The target is RNA 2',3'-cyclic phosphodiesterase from Deinococcus.

Target sequence: MRLFYAIMVPQEIQEQLAPIQKHLRGNWRPVKPDQMHITLAFMPQYPEGKSKPLLELGDRISKARDSFDIRLRGTGYFPNEGSPRVWFVKTEAPELQEISEALTSQIDYPFEDKAFKAHITLARKKGPAPRVPPQVFDLSWKASSFVLVQSNLKLSGPTYKILKTFKFRDFGQ

Starting minibinder sequence: MRKFDFEDQRDVDEVLALFYNLKRRNPGLSFEEAKDIISDYLLRRGRILRSQYEEHARIILALIKLAYDYNFDF

In silico complex, binder last:
């Protein structure tokens, strides 16, 4: 199974990010606004029929943590500015790395040995394309949950199925 | 022995898993080389027919290119 944990971008923020995707030129492939997310952990090859521990882990992590603010300021490129292959929004919240590390340290899965860089992908380069002009924005929301998602990759692109939503604590819980 | 079906998500996921593991072990491996390795593997296991080899290889190439794009930025 292709599985990932993520914080989904709320509709209000999707509606504010979608207009900046109109600056894409050339062979940039935009991410659909309703597919925008912050990946916390990715398991492209998770064993079939063994997802129950992932559901239990998500519940334990969410019940131990409060809702938190995520701030969006600025864009970047992966792998770097000189090789712009992915265009993304920078995400500012220390909790994102903390949750990612809590997930990846407790799952029996051979995660890639690379630094976690929280981000929202806006577009992927399919062929020759110019850089996107500088974008200025300052957006925020309160992250109240994260999800476990199954990705089914087809020639037409991914489809996402939310397997479970894990709610963070709120006041009075 | 079940024939490869690109409409069956389990078979697509097998190809994506083979590509993921090949690329991790061989970061410099080209898409054409990975396509040939995966296609030959499926042929040897009787999962594809030799008469359908080129058609299936073309589909495998499209799938692994797509997977690379989506795996890169996770």
């Amino acid at each position: 199974m292709r599985l990932f944990y993520a914080i989904m971008v709320p509709q209000e923020i999707q509606e504010q990010l979608a207009p900046i995707q109109k600056h894409l030129r050339g062979n940039w492939r935009p991410v659909k606004p309703d597919q925008m997310h912050i990946t916390l952990a990715f398991m492209p090859q998770y064993p079939e029929g063994k997802s129950k521990p992932l559901l239990e882990l998500g519940d334990r992590i969410s019940k131990a943590r409060d809702s938190f603010d995520i701030r969006l300021r600025g864009t970047g490129y992966f792998p770097n500015e000189g090789s712009p292959r992915v265009w993304f929004v920078k995400t500012e919240a220390p909790e994102l790395q903390e949750i990612s590390e809590a997930l990846t340290s407790q799952i029996d899965y051979p995660f890639e040995d690379k630094a976690f860089k929280a981000h929202i992908t806006l577009a992927r380069k399919k062929g020759p394309a110019p850089r996107v002009p500088p974008q200025v924005f300052d957006l925020s929301w309160k992250a109240s949950s994260f999800v476990l998602v199954q990705s089914n990759l087809k020639l037409s692109g991914p489809t996402y199925k939310i397997l479970k939503t894990f709610k963070f604590r709120d006041f009075g819980q | 022995m079940r024939k490869f079906d690109f409409e069956d998500q389990r078979d697509v996921d097998e190809v994506l898993a083979l590509f993921y593991n090949l690329k991790r072990r061989n970061p410099g491996l080209s898409f054409e080389e990975a396509k040939d390795i995966i296609s030959d593997y499926l042929l040897r296991r009787g999962r594809i027919l030799r008469s359908q080899y080129e058609e299936h290889a073309r589909i495998i190439l499209a799938l692994i290119k797509l997977a690379y794009d989506y795996n890169f930025d996770f």

All structures and binding effects here are computed rather than measured, so they could be mistaken.

What R24Y and D73E together produce, compared with the starting design, is weaker predicted binding. In the binder's first helix, R24 hydrogen bonds to the backbone of target P110, while Y24 finds no lasting partner. In the binder's tail, D73 rests against target F78, V86 and T121, hydrogen bonds to T121 and forms a salt bridge with R124. E73 keeps only the F78 contact and a backbone hydrogen bond to target H119. Giving up the salt bridge with nothing in its place may contribute, though either replacement could be responsible. Neither is kept.

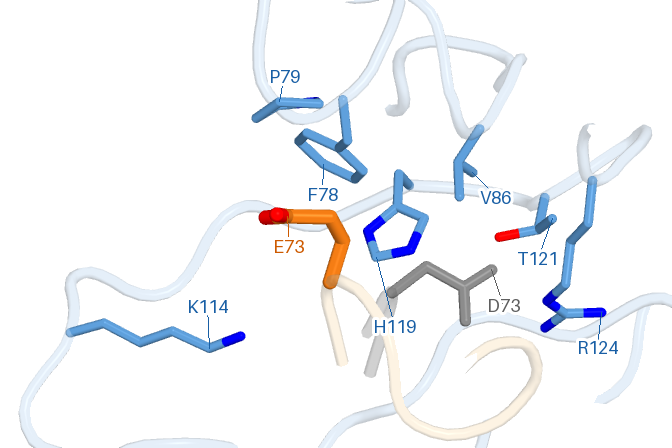
D73E near target F78, H119, T121 and R124, with the old side chain gray, the new one orange and target residues blue. Throughout, dashed lines are the polar contacts of just the one model drawn; a bond that most other predictions lack is treated as absent in the text.

The variant with A17L, Y70H and F74L is predicted to bind the target worse than the starting design. Binder position 17 touches target Q45 either way. In the third helix, Y70 lies against target R29, R124, L153 and P158, but the smaller H70 misses both arginines. The binder's last residue, F74, sits on target F4, T39 and F42 and bonds through its backbone to K114, whereas L74 only grazes K114. Lost aromatic packing is a plausible cause, and the set is dropped.

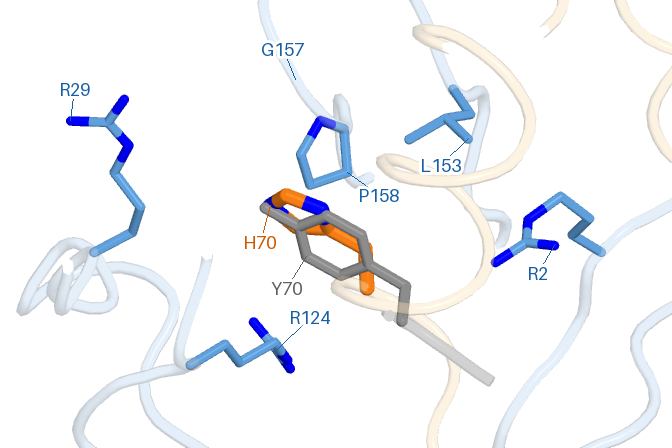
Y70H among target R29, R124, L153 and P158.

Making Q9P and F72P within the binding region strongly disfavors binding in the prediction. In the first helix, Q9 touches target N152 and hydrogen bonds to the backbone of L153, while P9 merely brushes N152. In the tail, F72 nestles among target F78, P79, R85 and V86. P72 lies instead against target T39 and F42, and its neighbors lose hydrogen bonds to target R2 and T121. Proline removes the aromatic ring and restricts the backbone, which probably displaces the tail. The starting design stays.

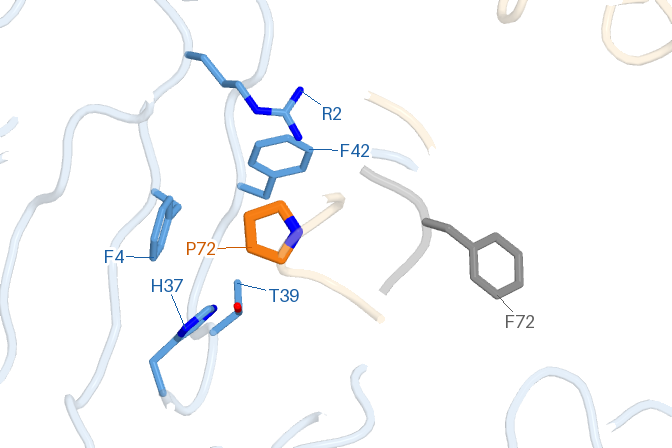
F72P near target F4, T39 and F42, with the old binder laid onto the new pose.

A67L with N71W likely makes a far looser binder than the starting design. Both sit in the third helix, where A67 lightly touches target L153, and N71 hydrogen bonds to target R2 and leans on F42. The variant cannot be placed reliably on the target, so its contacts are unknown. Both replacements add bulk, perhaps more than there is room for, and both are discarded.

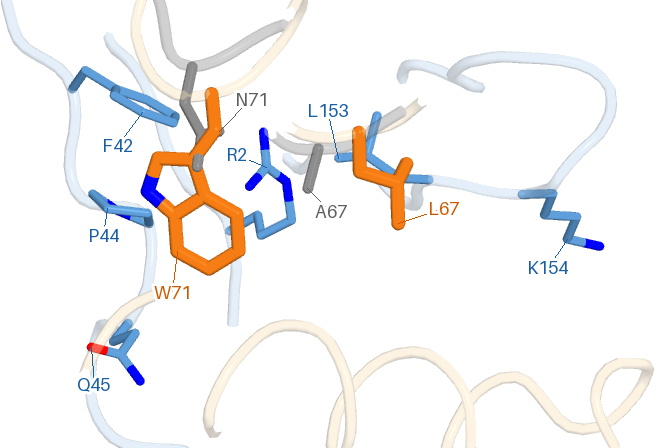
N71W and A67L with target R2, F42 and L153.

The binder carrying A62K outperforms the starting design in predicted binding. This third-helix position only skims target L155, as alanine or as lysine, so the contacts do not explain the improvement. A62K is carried forward in the best design so far.

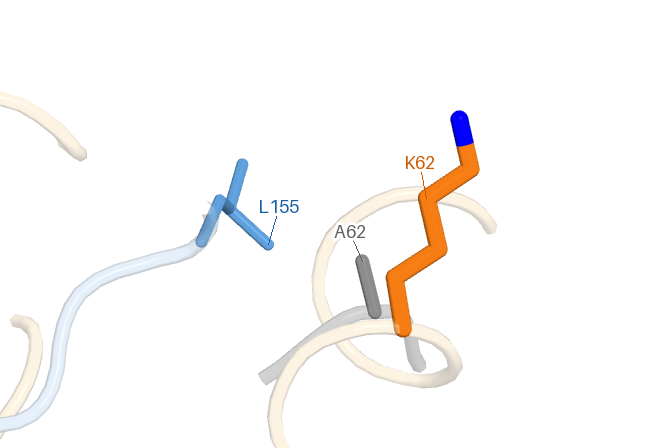
A62K beside target L155.

The computed binding outcome for L66Y with A67L, against the best design so far, is a large loss. Binder L66 makes hydrophobic contact from the third helix with target L153 and L155, and A67 sits at the edge of L153. The variant has no trustworthy bound structure. Both variants containing A67L share this result, which casts suspicion on it, but it is never tested alone. The pair is dropped.

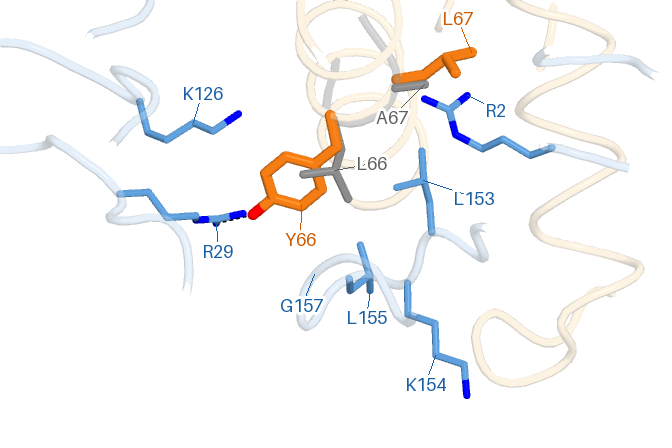
L66Y and A67L near target L153, K154 and L155.

What Q9P and N71D produce is tighter predicted binding. Binder D71 stays against target F42 and turns the hydrogen bond with target R2 into a salt bridge. Aspartate is nearly the size of asparagine, so it can add a complementary charge without needing more space. Binder P9 touches target N152 but gives up the hydrogen bond to L153. Elsewhere, binder L16 gains contact with target R2, and binder R24 leaves target P110. The salt bridge is an appealing explanation, although its share cannot be separated out. Both replacements are kept, and the tolerance of P9 here points to F72P as the likelier problem in their earlier pairing.

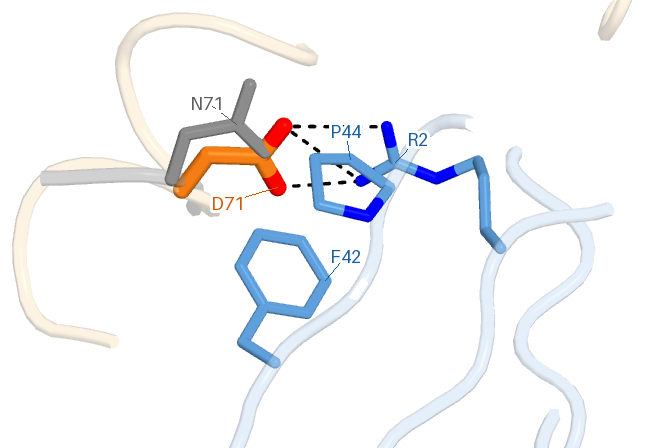
N71D with target R2, F42 and P44.

Here is the deal with the V12I, R24M and L63K variant: it is predicted to bind far worse than the best design so far. Beforehand, binder V12 grazes target L153, R24 has no stable partner, and L63 rests on target L155. Afterward, no dependable pose emerges. Putting a charge against that target leucine may be the trouble, since L63 has the only substantial contact of the three. None is retained.

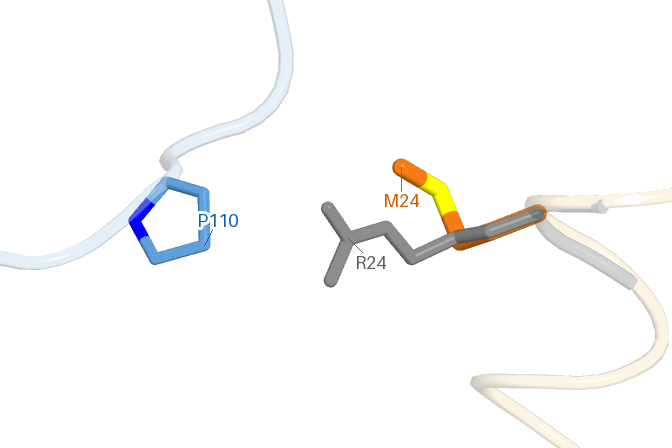
R24M near target P110, with the variant laid onto the earlier design's pose.

L63V, in the binder's third helix, disfavors modelled binding. Leucine lies firmly against target L155, while valine only brushes L153 and L155. Both are hydrophobic, so the loss probably reflects valine's shorter reach, or its poorer fit in a helix. L63 stays.

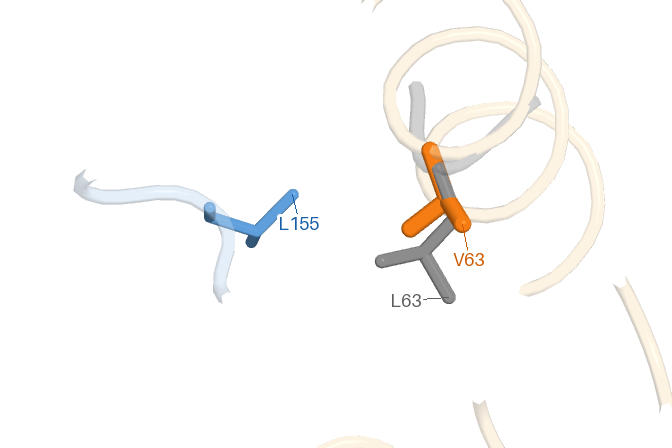
L63V beside target L155.

L29I likely makes the binder neither tighter nor looser than the best design so far. The position lies in a binder loop, and neither side chain keeps contact with the target, so a neutral result for this conservative replacement is unsurprising. It is not adopted.

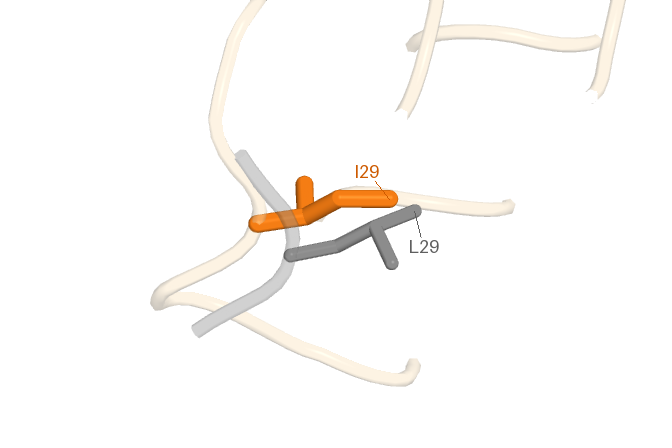
L29I, with no target residue close enough to be drawn.

With L66K and F72E, the binder falls far short of the best design so far in predicted binding. Binder K66 lies along target L153 and L155 and adds a hydrogen bond to the L155 backbone. Binder E72 forms a salt bridge with target R85 but loses the ring's packing against F78, P79, R85 and V86. Binder Y68 also comes away from R85. The new polar bonds apparently cannot pay for putting charges at two hydrophobic positions, and the variant is set aside.

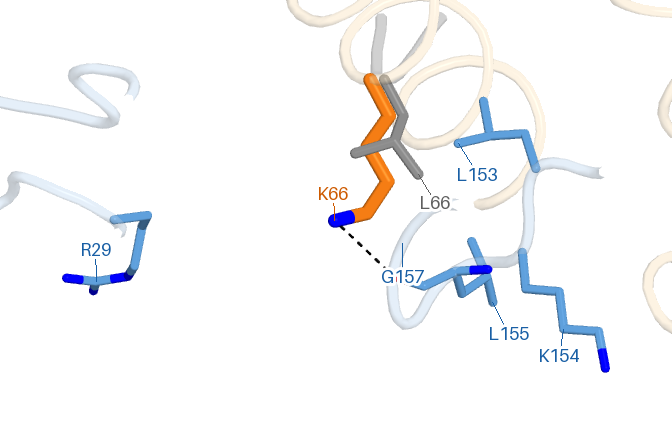
L66K near target L153, K154 and L155.

The predicted binding outcome for N21S with I59A is a wash against the best design so far. In the first helix, S21 loses the hydrogen bond that N21 makes to target Q45. In the third, position 59 stays at the fringe of target L155. Among other shifts, binder E7 gains a salt bridge with target K154, so the Q45 bond may be either dispensable or compensated. Neither replacement is carried forward.

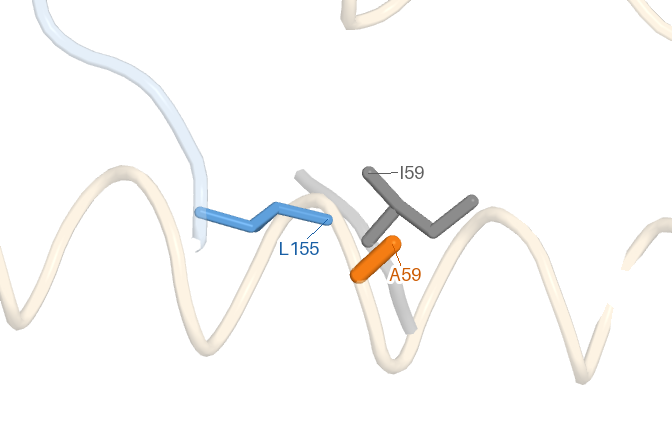
I59A beside target L155.

What L63K, Y68L and F74I produce is much weaker predicted binding. All three alter packing residues of the binder: L63 meets target L155, Y68 meets target R85, and F74 covers target F4, T39 and F42. The variant's placement is too uncertain to read contacts from. This is a second setback involving L63K, and a second involving loss of the F74 ring, though neither is isolated. The set is dropped.

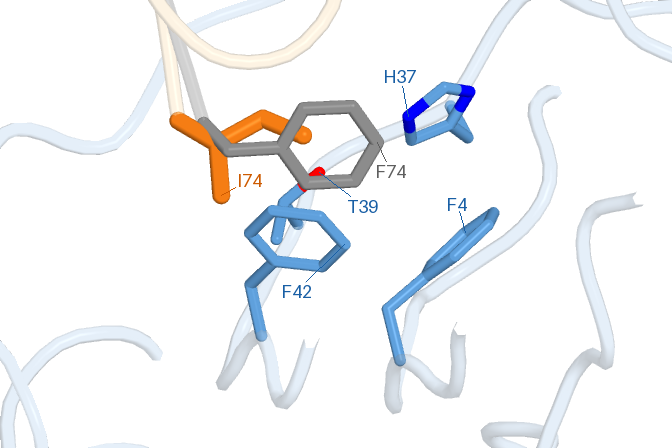
F74I with target F4, H37, T39 and F42.

The variant with F4I, Y70E and D73N is predicted to bind better than the best design so far. Binder position 4 lies in a loop and has no steady contact either way. E70 gives up much of the tyrosine's packing but keeps target P158, and it engages target R124 through a salt bridge and a backbone hydrogen bond. N73 retains target F78 and H119 while losing V86, T121 and its own bridge to R124.

In effect, the acid that pairs with target R124 moves from binder position 73 to 70, and the backbones of binder D69 and F72 now bond to that arginine too. Near target E48, binder R10 gains a salt bridge and the like-charged binder D13 is no longer close. This network plausibly explains the gain, but no single replacement can claim it. All three are kept.

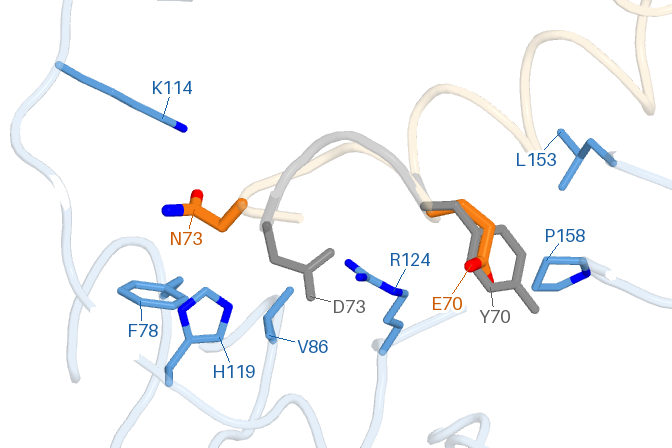
D73N and Y70E among target F78, H119, R124 and P158.

N73R, in the binder's tail, disfavors predicted binding. N73 touches target F78 and bonds through its backbone to H119, and R73 trades both for a backbone hydrogen bond to target K114. The bridge from binder R10 to target E48 also disappears. A long, positive side chain probably suits this spot poorly, with target K114 and R124 nearby. N73 stays.

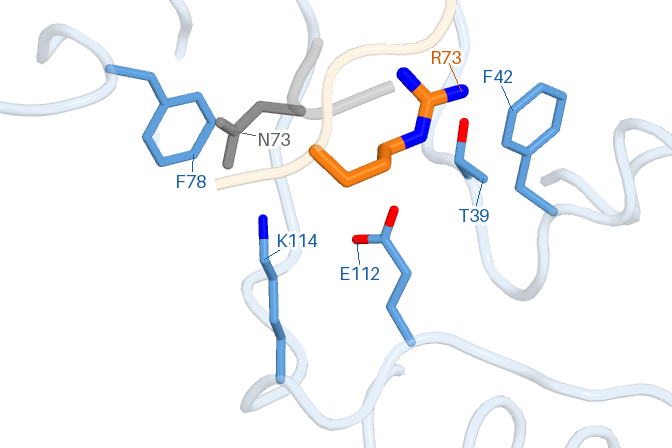
N73R near target F78, E112 and K114.

A17L likely makes a much looser binder than the best design so far. Alanine only grazes target Q45, while leucine presses against it, and binder E70 gains a salt bridge with target R29. However, target E48 loses its bridge to binder R10 and ends up near the like-charged binder D13. The larger residue may nudge the first helix into a poorer position, a reminder that more contact need not help. A17 stays.

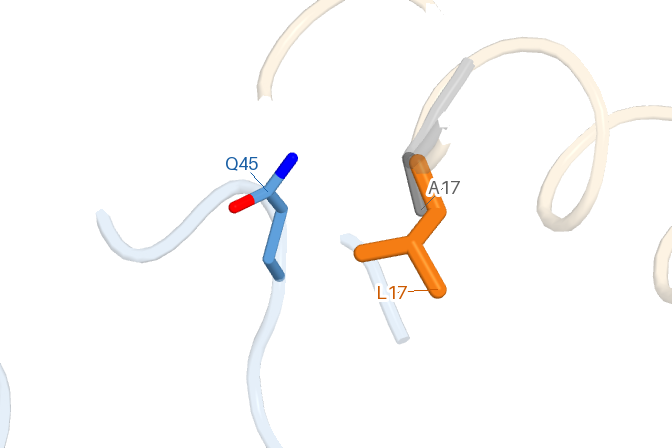
A17L beside target Q45.

The binder carrying L16V, L66H and E70Q greatly underperforms the best design so far in computed binding. Binder L16 rests on target R2 and L153, which V16 hardly reaches. H66 keeps contact with target L153 and L155 and bonds to the K154 backbone, but it is a more polar partner for those leucines. Q70 preserves the backbone bond to target R124 but has no charge for the salt bridge, and binder F72 loses its own bond to R124. Any of these could contribute, and none is kept.

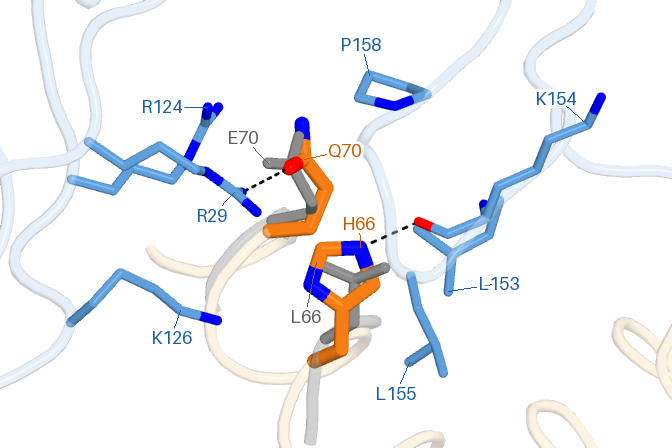
L66H and E70Q with target R124, L153, L155 and P158.

The predicted binding outcome for L16A, compared with the best design so far, is a loss. Alanine makes only faint contact with target R2 and L153. Binder V12 and E70 pick up contact with L153, but binder L66 loses it, and the bridge from binder R10 to target E48 breaks. This single replacement suggests that leucine's reach matters in the first helix, so L16 stays.

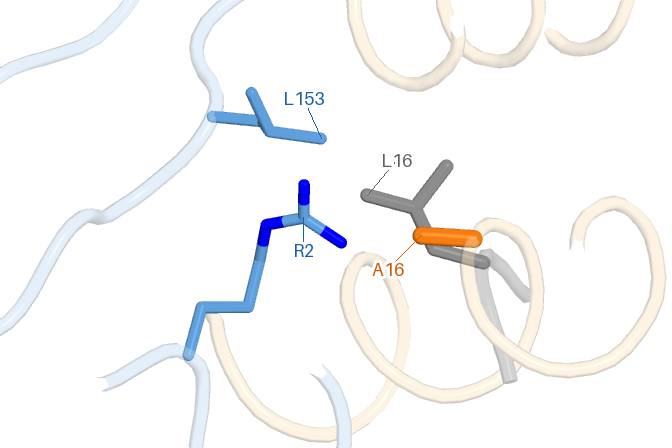
L16A with target R2 and L153.

The best design overall carries F4I, Q9P, A62K, Y70E, N71D and D73N. It is predicted to bind far better than the starting design, and its interface is modelled with confidence.

Final sequence: MRKIDFEDPRDVDEVLALFYNLKRRNPGLSFEEAKDIISDYLLRRGRILRSQYEEHARIILKLIKLAYDEDFNF

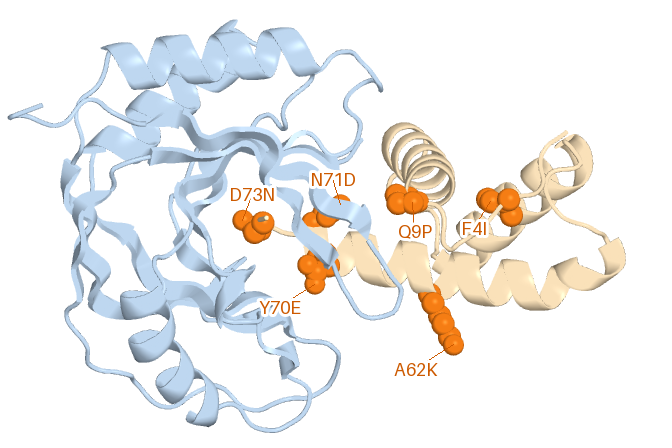
The whole final complex, with the target pale blue, the binder pale orange and the side chains that differ from the start as orange spheres.

The predictions favor a binder whose third helix ends in acidic residues facing the target's arginines: D69 with target R85, E70 with target R124 and D71 with target R2. In the tail, they favor aromatic rings at F72, against target F78, P79, R85 and V86, and at F74, against target F4, H37, T39 and F42, with a compact polar residue such as N73 between them. Most of this evidence comes from combined replacements, so it supports the arrangement more firmly than any one residue.

They also favor leucines at binder positions 16, 63 and 66 around target L153 and L155, a small residue at 17 and probably at 67, and lysine at 62 for reasons the contacts leave open. The salt bridge from binder R10 to target E48 accompanies the best result. What they discourage is shortening L16 or L63, enlarging A17 and placing arginine at 73. With less certainty, they also argue against removing the tail's rings, neutralizing E70, or putting charged or polar side chains against the target's two leucines.